Scientist: The target is a DUF3783 domain-containing protein from Lachnospiraceae, possibly just one domain of it: MSKNDGEIVLLFGFEEQQLKAVQMVLYLQQITGRCVAKQAYGMPLKLLAAKEEPLCLAPSDMRELDGQMIVFAGLSGEKLERTLALLRANPACGKIPYKAVLTQTNQEWNAYALLDELKREHAAMHGRTGD

The starting binder is this nanobody: QVQLVESGGGLVQPGGSLRLSCAASGFSIGIGIMGWYRQAPGKQRELVARFYNGSIPNYADSVKGRFTISGDNAKNTVYLQMNSLKPEDTAVYYCNAAEGYDIDLDEEYYYWGQGTQVTVSS

Predicted starting complex, target first:
């Protein structure tokens, strides 16, 4: 099994108890879980997922994040699916409505931009069915 | 309207190769989840390969090392390269896809093609 140096999961908007449960799942899968502080929400996602954390903060965008989000970086599809299954199976992990993988396109975005896009996608899918 | 159209199926001898194509229209394959499934006569549809944009593909154990899923964003097409084919690979092959960055969607939000037949026989 290859070592998981590039396997990073970014965690946005978690409360302490839920965060601990999610981090335990990631730890047991040998995945680095990073709880992203709000001071970093404006940074490009690729920097938040970098193996070596650069010191580069943009303090001008200190807003709260209106929602919860997980971003998976560097996982194999098999490990990604296993991790998703484990998160769903653990009630302490709760419902996590927005999950994405880091891509060539979205890696240049910040957390606000990605969450806004996930919300748009979610609304488009459910707007036809009426929630 | 979103369409997925599979092609490239056919009759091939054991040990042979085929390349399936799944041409997408009405959305971009550069974002989202793409997959290949197959259904043999009298059996339920099963996953063959799934590709999450940004991740290494996931394969069914029965095809690992023999099949490769890939995409060509310029042609908006997903491929399944099938090598070392066996009679057990005989099935109708279906492409499916979900557009967007959300990777944990219910199956009702996926689009499906109509399928292409692969027959591996002497």
């Amino acid at each position: 099994m290859s070592k998981n140096d590039g396997e990073i999961v970014l965690l946005f908007g978690f409360e302490e108890q839920q965060l601990k449960a999610v981090q335990m799942v990631l730890y047991l899968q040998q995945i680095t879980g990073r709880c992203v502080a709000k001071q970093a929400y404006g940074m490009p996602l690729k920097l938040l997922a970098a193996k070596e954390e650069p010191l580069c903060l943009a303090p001008s965008d200190m807003r709260e994040l209106d929602g919860q989000m997980i971003v998976f970086a560097g996982l194999s599809g098999e490990k990604l699916e296993r991790t998703l299954a484990l998160l769903r199976a653990n009630p302490a992990c709760g419902k996590i409505p927005y999950k994405a993988v880091l891509t060539q396109t979205n890696q240049e975005w910040n957390a606000y931009a990605l969450l806004d896009e996930l919300k748009r996608e979610h609304a488009a899918m459910h707007g036809r069915t009426g929630d | 309207q979103v369409q997925l159209v599979e092609s490239g199926g056919g009759l091939v001898q054991p040990g042979g190769s085929l390349r399936l194509s799944c041409a997408a229209s009405g959305f971009s394959i550069g974002i989202g989840i793409m997959g290949w499934y197959r259904q043999a006569p009298g059996k339920q549809r099963e996953l063959v390969a799934r590709f999450y944009n940004g991740s290494i593909p996931n394969y069914a154990d029965s095809v690992k090392g023999r099949f490769t899923i890939s995409g060509d964003n310029a042609k908006n097409t997903v491929y399944l390269q099938m090598n070392s084919l066996k009679p057990e690979d005989t099935a109708v092959y279906y492409c499916n896809a979900a557009e967007g960055y959300d990777i944990d969607l219910d199956e009702e939000y996926y689009y499906w093609g109509q399928g292409t037949q692969v027959t591996v026989s002497s």

Where do they meet?

Colleague: At a largely helical site. All structures and binding effects here are computed predictions, with no experimental measurements behind them. Numbering runs sequentially along each chain, without an antibody scheme.

The binder's CDR2 gathers R50, Y52 and N58 around target E81. In CDR3, Y101 lies against target W109 and its neighbors, I103 reaches target F72, L80 and the K99 to V101 strand, and D104 forms salt bridges with target R88 and K99. Binder L105 and Y109 rest on target M125.

Scientist: Each round mutates the best design so far. What does Y52M+G54I+D102Y do?

Colleague: It makes a far poorer predicted binder. Originally, Y52 lies against target L80 and hydrogen-bonds to E81, G54 grazes target L102, and D102's backbone bonds to target E121. The variant has no reliable docking arrangement, so its contacts are unknown and no single mutation can be blamed.

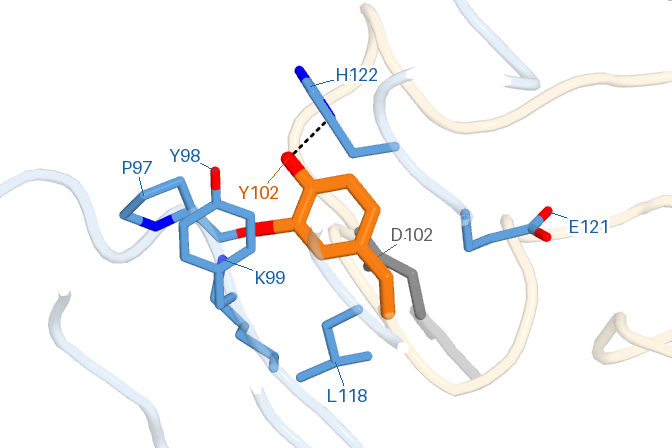
D102Y, with the old side chain gray and the new one orange, near target K99, E121 and H122 in blue. Dashes in these pictures mark polar contacts in a single prediction; the description keeps to bonds found in a majority of the models.

Scientist: And Y52N+I56V+I103L?

Colleague: Also a far poorer predicted binder, with no dependable placement. It removes the ring at 52, shortens I56 beside target S76, and reshapes I103 against target F72. Any of these could loosen the fit.

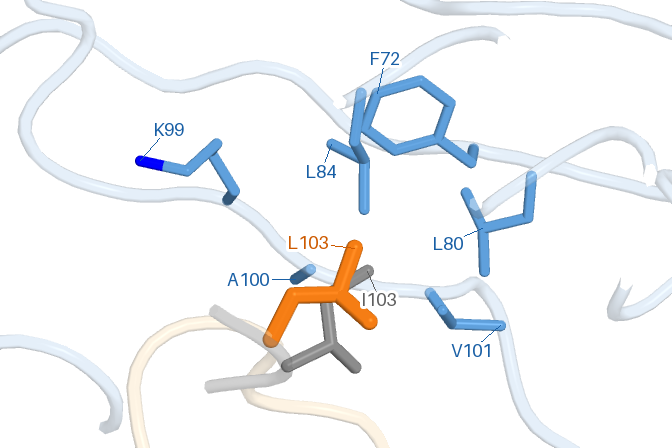
I103L among target F72, L80, L84 and V101.

Scientist: What about I56D+I103L+Y109G?

Colleague: The predicted binder is much poorer, and its position is uncertain. Besides reshaping I103, this puts a charge where I56 meets target S76 and removes the tyrosine that touches target M125 and hydrogen-bonds to H126. Their effects can't be separated.

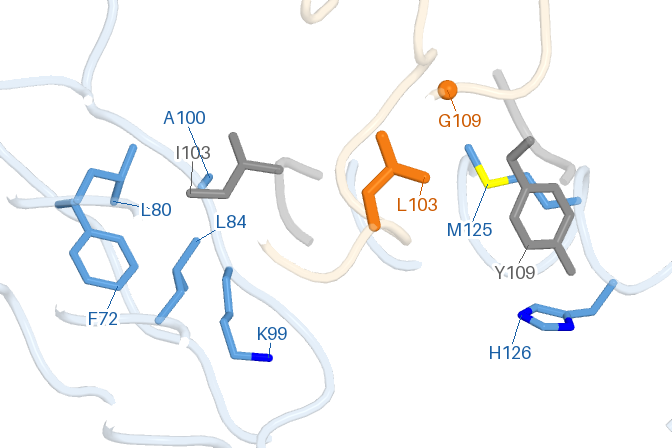
I103L+Y109G laid onto the earlier design's pose, with target F72, L80, M125 and H126.

Scientist: How does Y52N fare alone?

Colleague: That is enough to give a far poorer predicted binder. Tyrosine offers both a broad surface to target L80 and a hydrogen bond to E81. Asparagine is probably too short to do both, though no trustworthy complex emerges to confirm it.

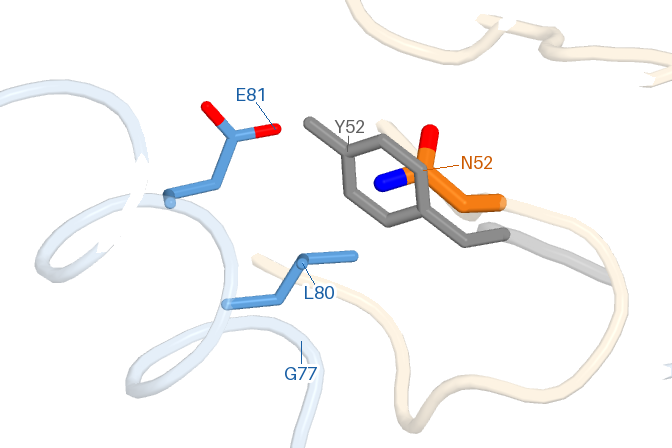
Y52N beside target G77, L80 and E81.

Scientist: And I103M, in CDR3?

Colleague: A much poorer predicted binder results, without a settled placement. Isoleucine nestles against target F72, L80 and V101 while its backbone pairs with that of target K99. Methionine is hydrophobic too, so isoleucine's particular shape seems to matter.

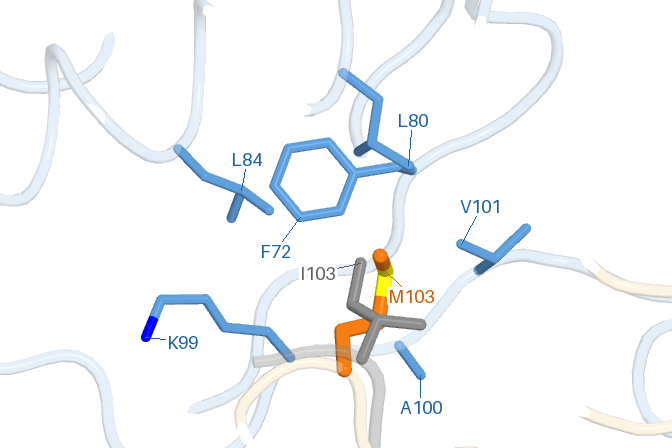
I103M among target F72, L80, K99 and V101.

Scientist: What happens with Y101R in the same loop?

Colleague: It is a far poorer predicted binder. The tyrosine lies across target T103, N106, W109 and E117. Arginine could in principle pair with that glutamate, but the variant docks unconvincingly, suggesting that charge can't replace the ring's packing.

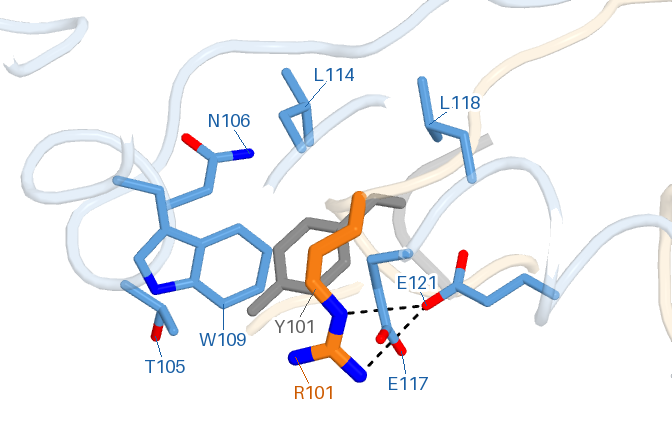
Y101R near target N106, W109, E117 and E121.

Scientist: What does N53R+L105F give?

Colleague: A poorer predicted binder. Position 53 in CDR2 still touches target T103, and 105 in CDR3 still touches target M125, but binder Y109 loses its hydrogen bond to target H126. The contacts don't clearly explain the setback, and neither mutation is isolated.

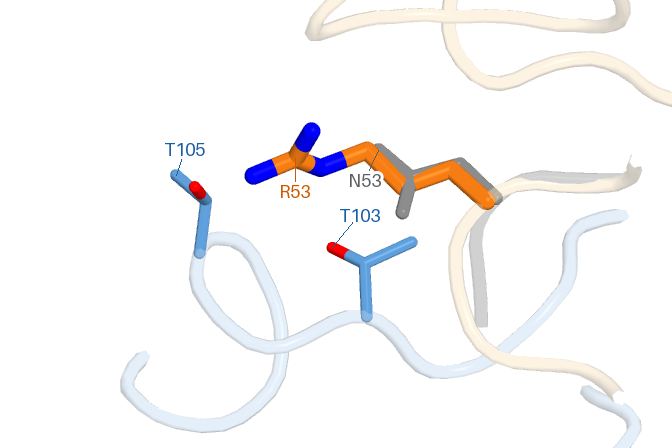
N53R beside target T103 and T105.

Scientist: And the neighboring pair I103Y+D104M?

Colleague: They make a far poorer predicted binder that can't be placed reliably. Tyrosine may crowd the hollow by target F72, while neutral methionine can't keep aspartate's salt bridges to target R88 and K99. The starting nanobody remains the best design so far.

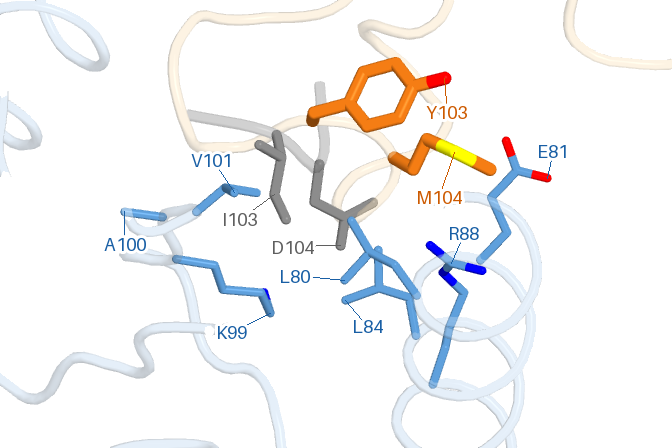
I103Y+D104M near target L80, L84, R88 and K99.

Scientist: What about N53Y?

Colleague: That is a better predicted binder, and it becomes the best design so far. Tyrosine touches target T103, as asparagine does. Elsewhere, binder N58 gains a hydrogen bond to target E78's backbone and binder I103 reaches target L84, although Y109's bond to target H126 goes. The ring may seat the loops more snugly.

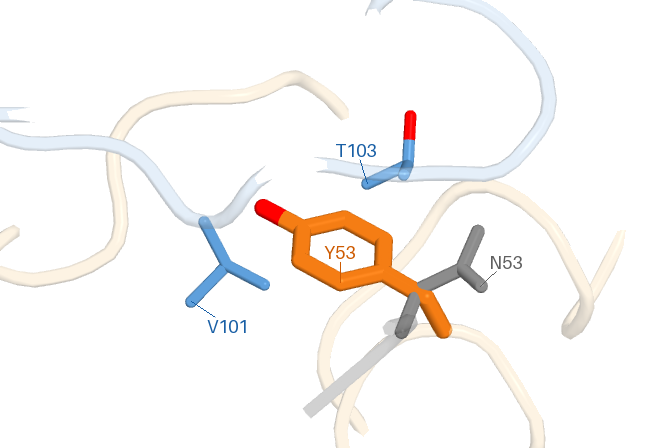
N53Y beside target V101 and T103.

Scientist: On that background, how does I29T+S55R+P57A do?

Colleague: It gives a better predicted binder, so all three carry forward. Position 29 in CDR1 has no lasting target contact either way. In CDR2, R55 brushes target Q104 where serine has no steady partner, and A57 lacks proline's backbone bond to target G77. Binder Y53 gains contact with target V101, so the loop may settle differently, but the credit can't be divided.

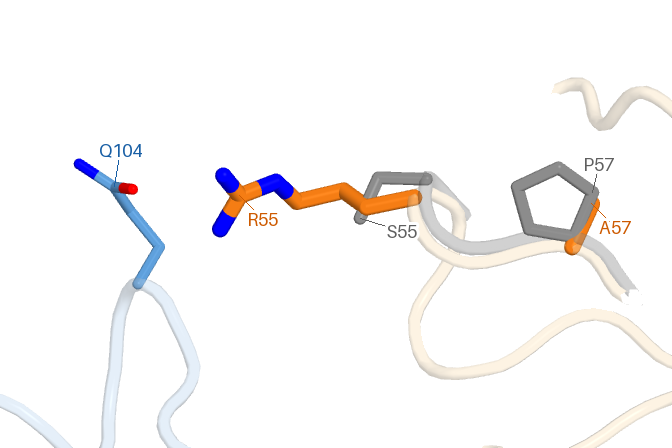
S55R+P57A with target Q104.

Scientist: And I103L by itself?

Colleague: The predicted binder is far poorer. Leucine keeps the backbone bond to target K99 and the contact with F72, but loses target L80 and L84. Binder D102 also comes close to the like-charged target E121, and binder Y111 loses a hydrogen bond to target R128. Moving one methyl branch apparently spoils the fit against the helical side of the hollow.

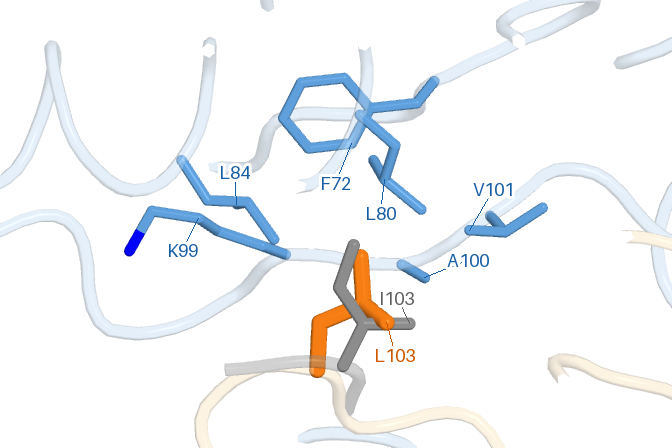
I103L with target F72, L80, L84 and K99.

Scientist: What comes of I31G+Y52F+D102S?

Colleague: A comparable predicted binder, so it isn't kept. Position 31 in CDR1 makes no steady contact before or after. F52 still lies against target L80 and E81, but has no hydroxyl for the hydrogen bond. S102 trades aspartate's contacts with target H122 for another bond to target E121. A gain and a loss may be cancelling.

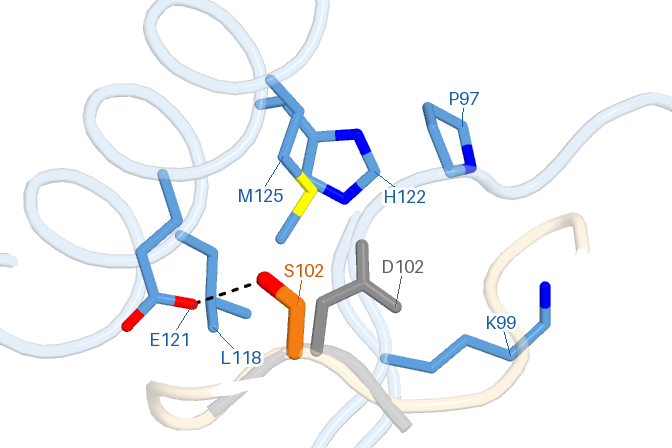
D102S near target K99, E121 and H122.

Scientist: What about R50N, in CDR2?

Colleague: This makes a much poorer predicted binder. Arginine forms a salt bridge with target E81, which the short, neutral asparagine hardly reaches. Binder N58 also loses its hydrogen bonds to target E78 and E81, so R50 probably steadies the surrounding polar network.

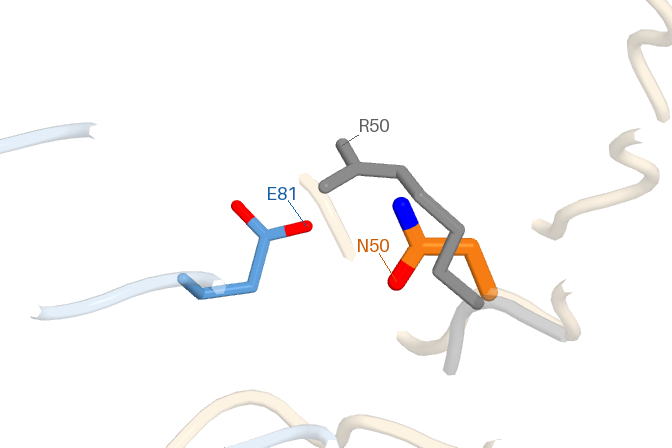
R50N beside target E81.

Scientist: And R55N?

Colleague: It is a poorer predicted binder. The light touch on target Q104 disappears, as does binder Y53's contact with target V101. Arginine's direct contact is too slight to explain much, so it may help by positioning the loop.

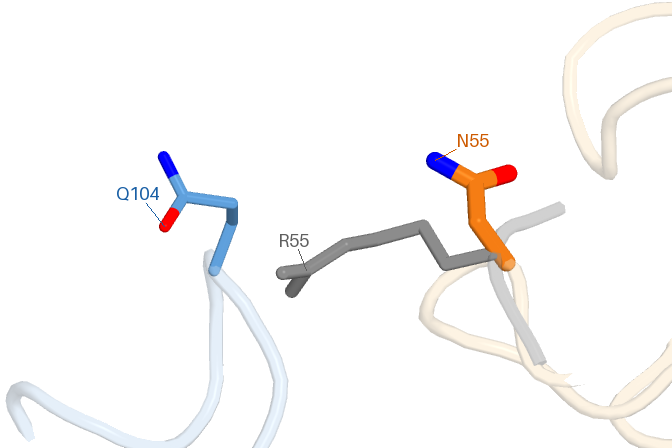
R55N with target Q104.

Scientist: How does I103L+Y110F fare?

Colleague: The pair yields a poorer predicted binder. Leucine again misses target L80 and L84, and binder R50's salt bridge to target E81 is lost. Neither aromatic residue at 110 in CDR3 holds a target contact, leaving it unclear why the setback is smaller than with I103L alone.

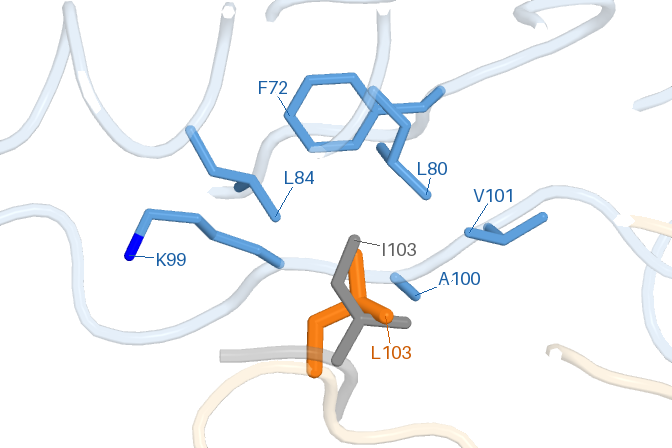
I103L among target F72, L80, L84 and A100.

Scientist: What about I31G+D102S?

Colleague: It is a better predicted binder, and both mutations carry forward. G31 has no steady target contact. S102 keeps the backbone bond to target E121 and adds a side-chain bond, replacing a negative charge near that glutamate with a hydrogen-bond donor. Binder R55 also gains a bond to target L102's backbone, although some contacts go, including binder N58's bond to target E81.

This differs from I31G+Y52F+D102S only in retaining Y52, so the tyrosine hydroxyl appears to matter, probably through its bond to target E81.

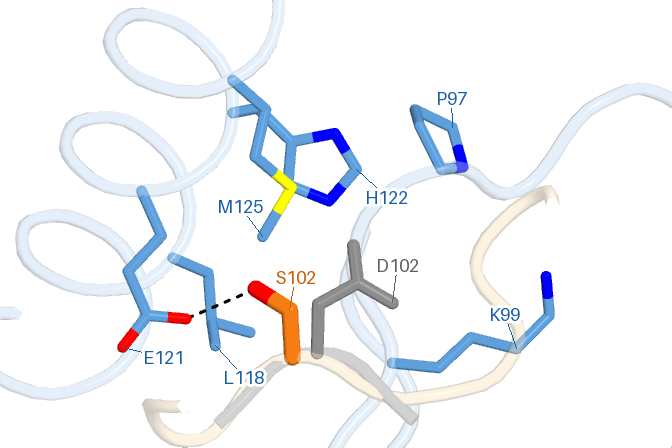
D102S with target L118, E121, H122 and M125.

Scientist: What does R50K+D104N+Y111E do?

Colleague: It produces a poorer predicted binder. K50 keeps the salt bridge to target E81 but no longer lies snugly against it. In CDR3, neutral N104 gives up the salt bridges to target R88 and K99, and E111 loses tyrosine's contact with target R128 despite the complementary charge. Binder Y109 also loses its bonds to target H126 and R128. Any of the three mutations could contribute.

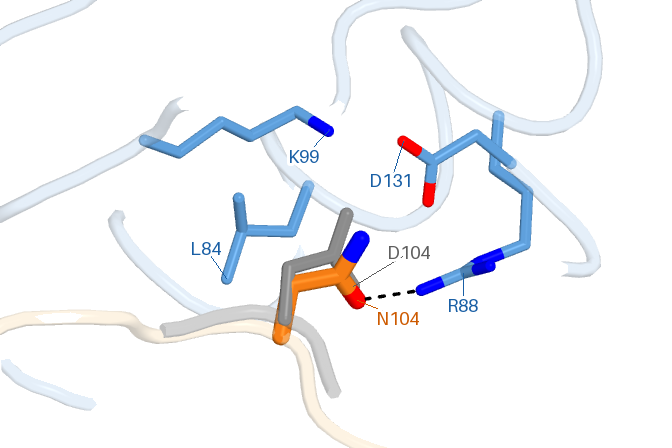
D104N near target L84, R88 and K99.

Scientist: And S102D, leaving G31 in place?

Colleague: The reversal gives a poorer predicted binder, so serine stays. Aspartate regains the hydrogen bond to target H122 but gives up the side-chain bond to target E121. This isolates a benefit from serine, plausibly because a neutral hydroxyl suits an acidic neighbor better than another carboxylate does.

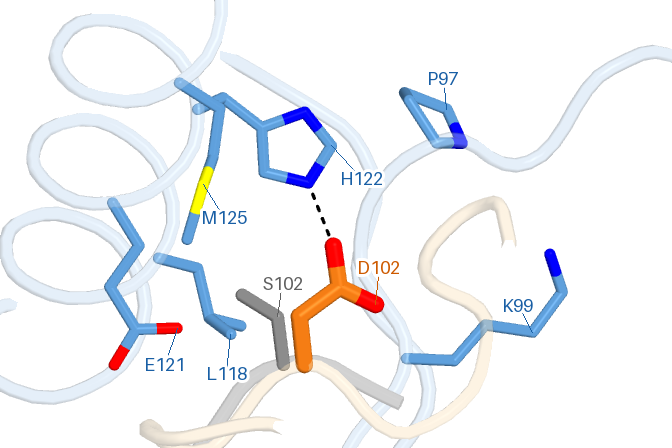
S102D near target K99, E121 and H122.

Scientist: Which design is best overall?

Colleague: The one carrying I29T+I31G+N53Y+S55R+P57A+D102S, a far better predicted binder than the start, with a confidently modelled interface: QVQLVESGGGLVQPGGSLRLSCAASGFSTGGGIMGWYRQAPGKQRELVARFYYGRIANYADSVKGRFTISGDNAKNTVYLQMNSLKPEDTAVYYCNAAEGYSIDLDEEYYYWGQGTQVTVSS

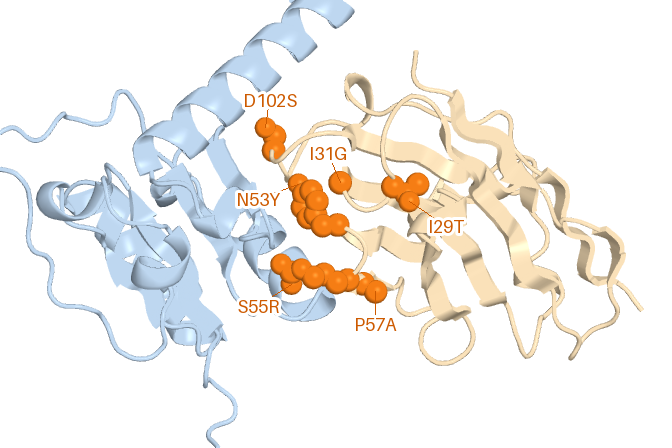
The final complex, with the target pale blue, the binder pale orange and the side chains that differ from the start as orange spheres.

Scientist: So what does this target want from a binder?

Colleague: In CDR2, the predictions favor arginine at 50 and tyrosine at 52, giving target E81 a salt bridge and a hydrogen bond. They also favor tyrosine at 53 against target V101 and T103, and arginine at 55 reaching target L102's backbone.

In CDR3, they favor tyrosine at 101 against target W109, serine at 102 beside target E121, and isoleucine at 103 in the hollow by target F72. Aspartate at 104, facing target R88 and K99, and tyrosine at 109, on target M125, look worth keeping, though neither is tested alone.

They disfavor losing the charge at binder position 50, the hydroxyl at 52 or the ring at 101, placing an acid at 102, and reshaping 103, even to leucine or methionine.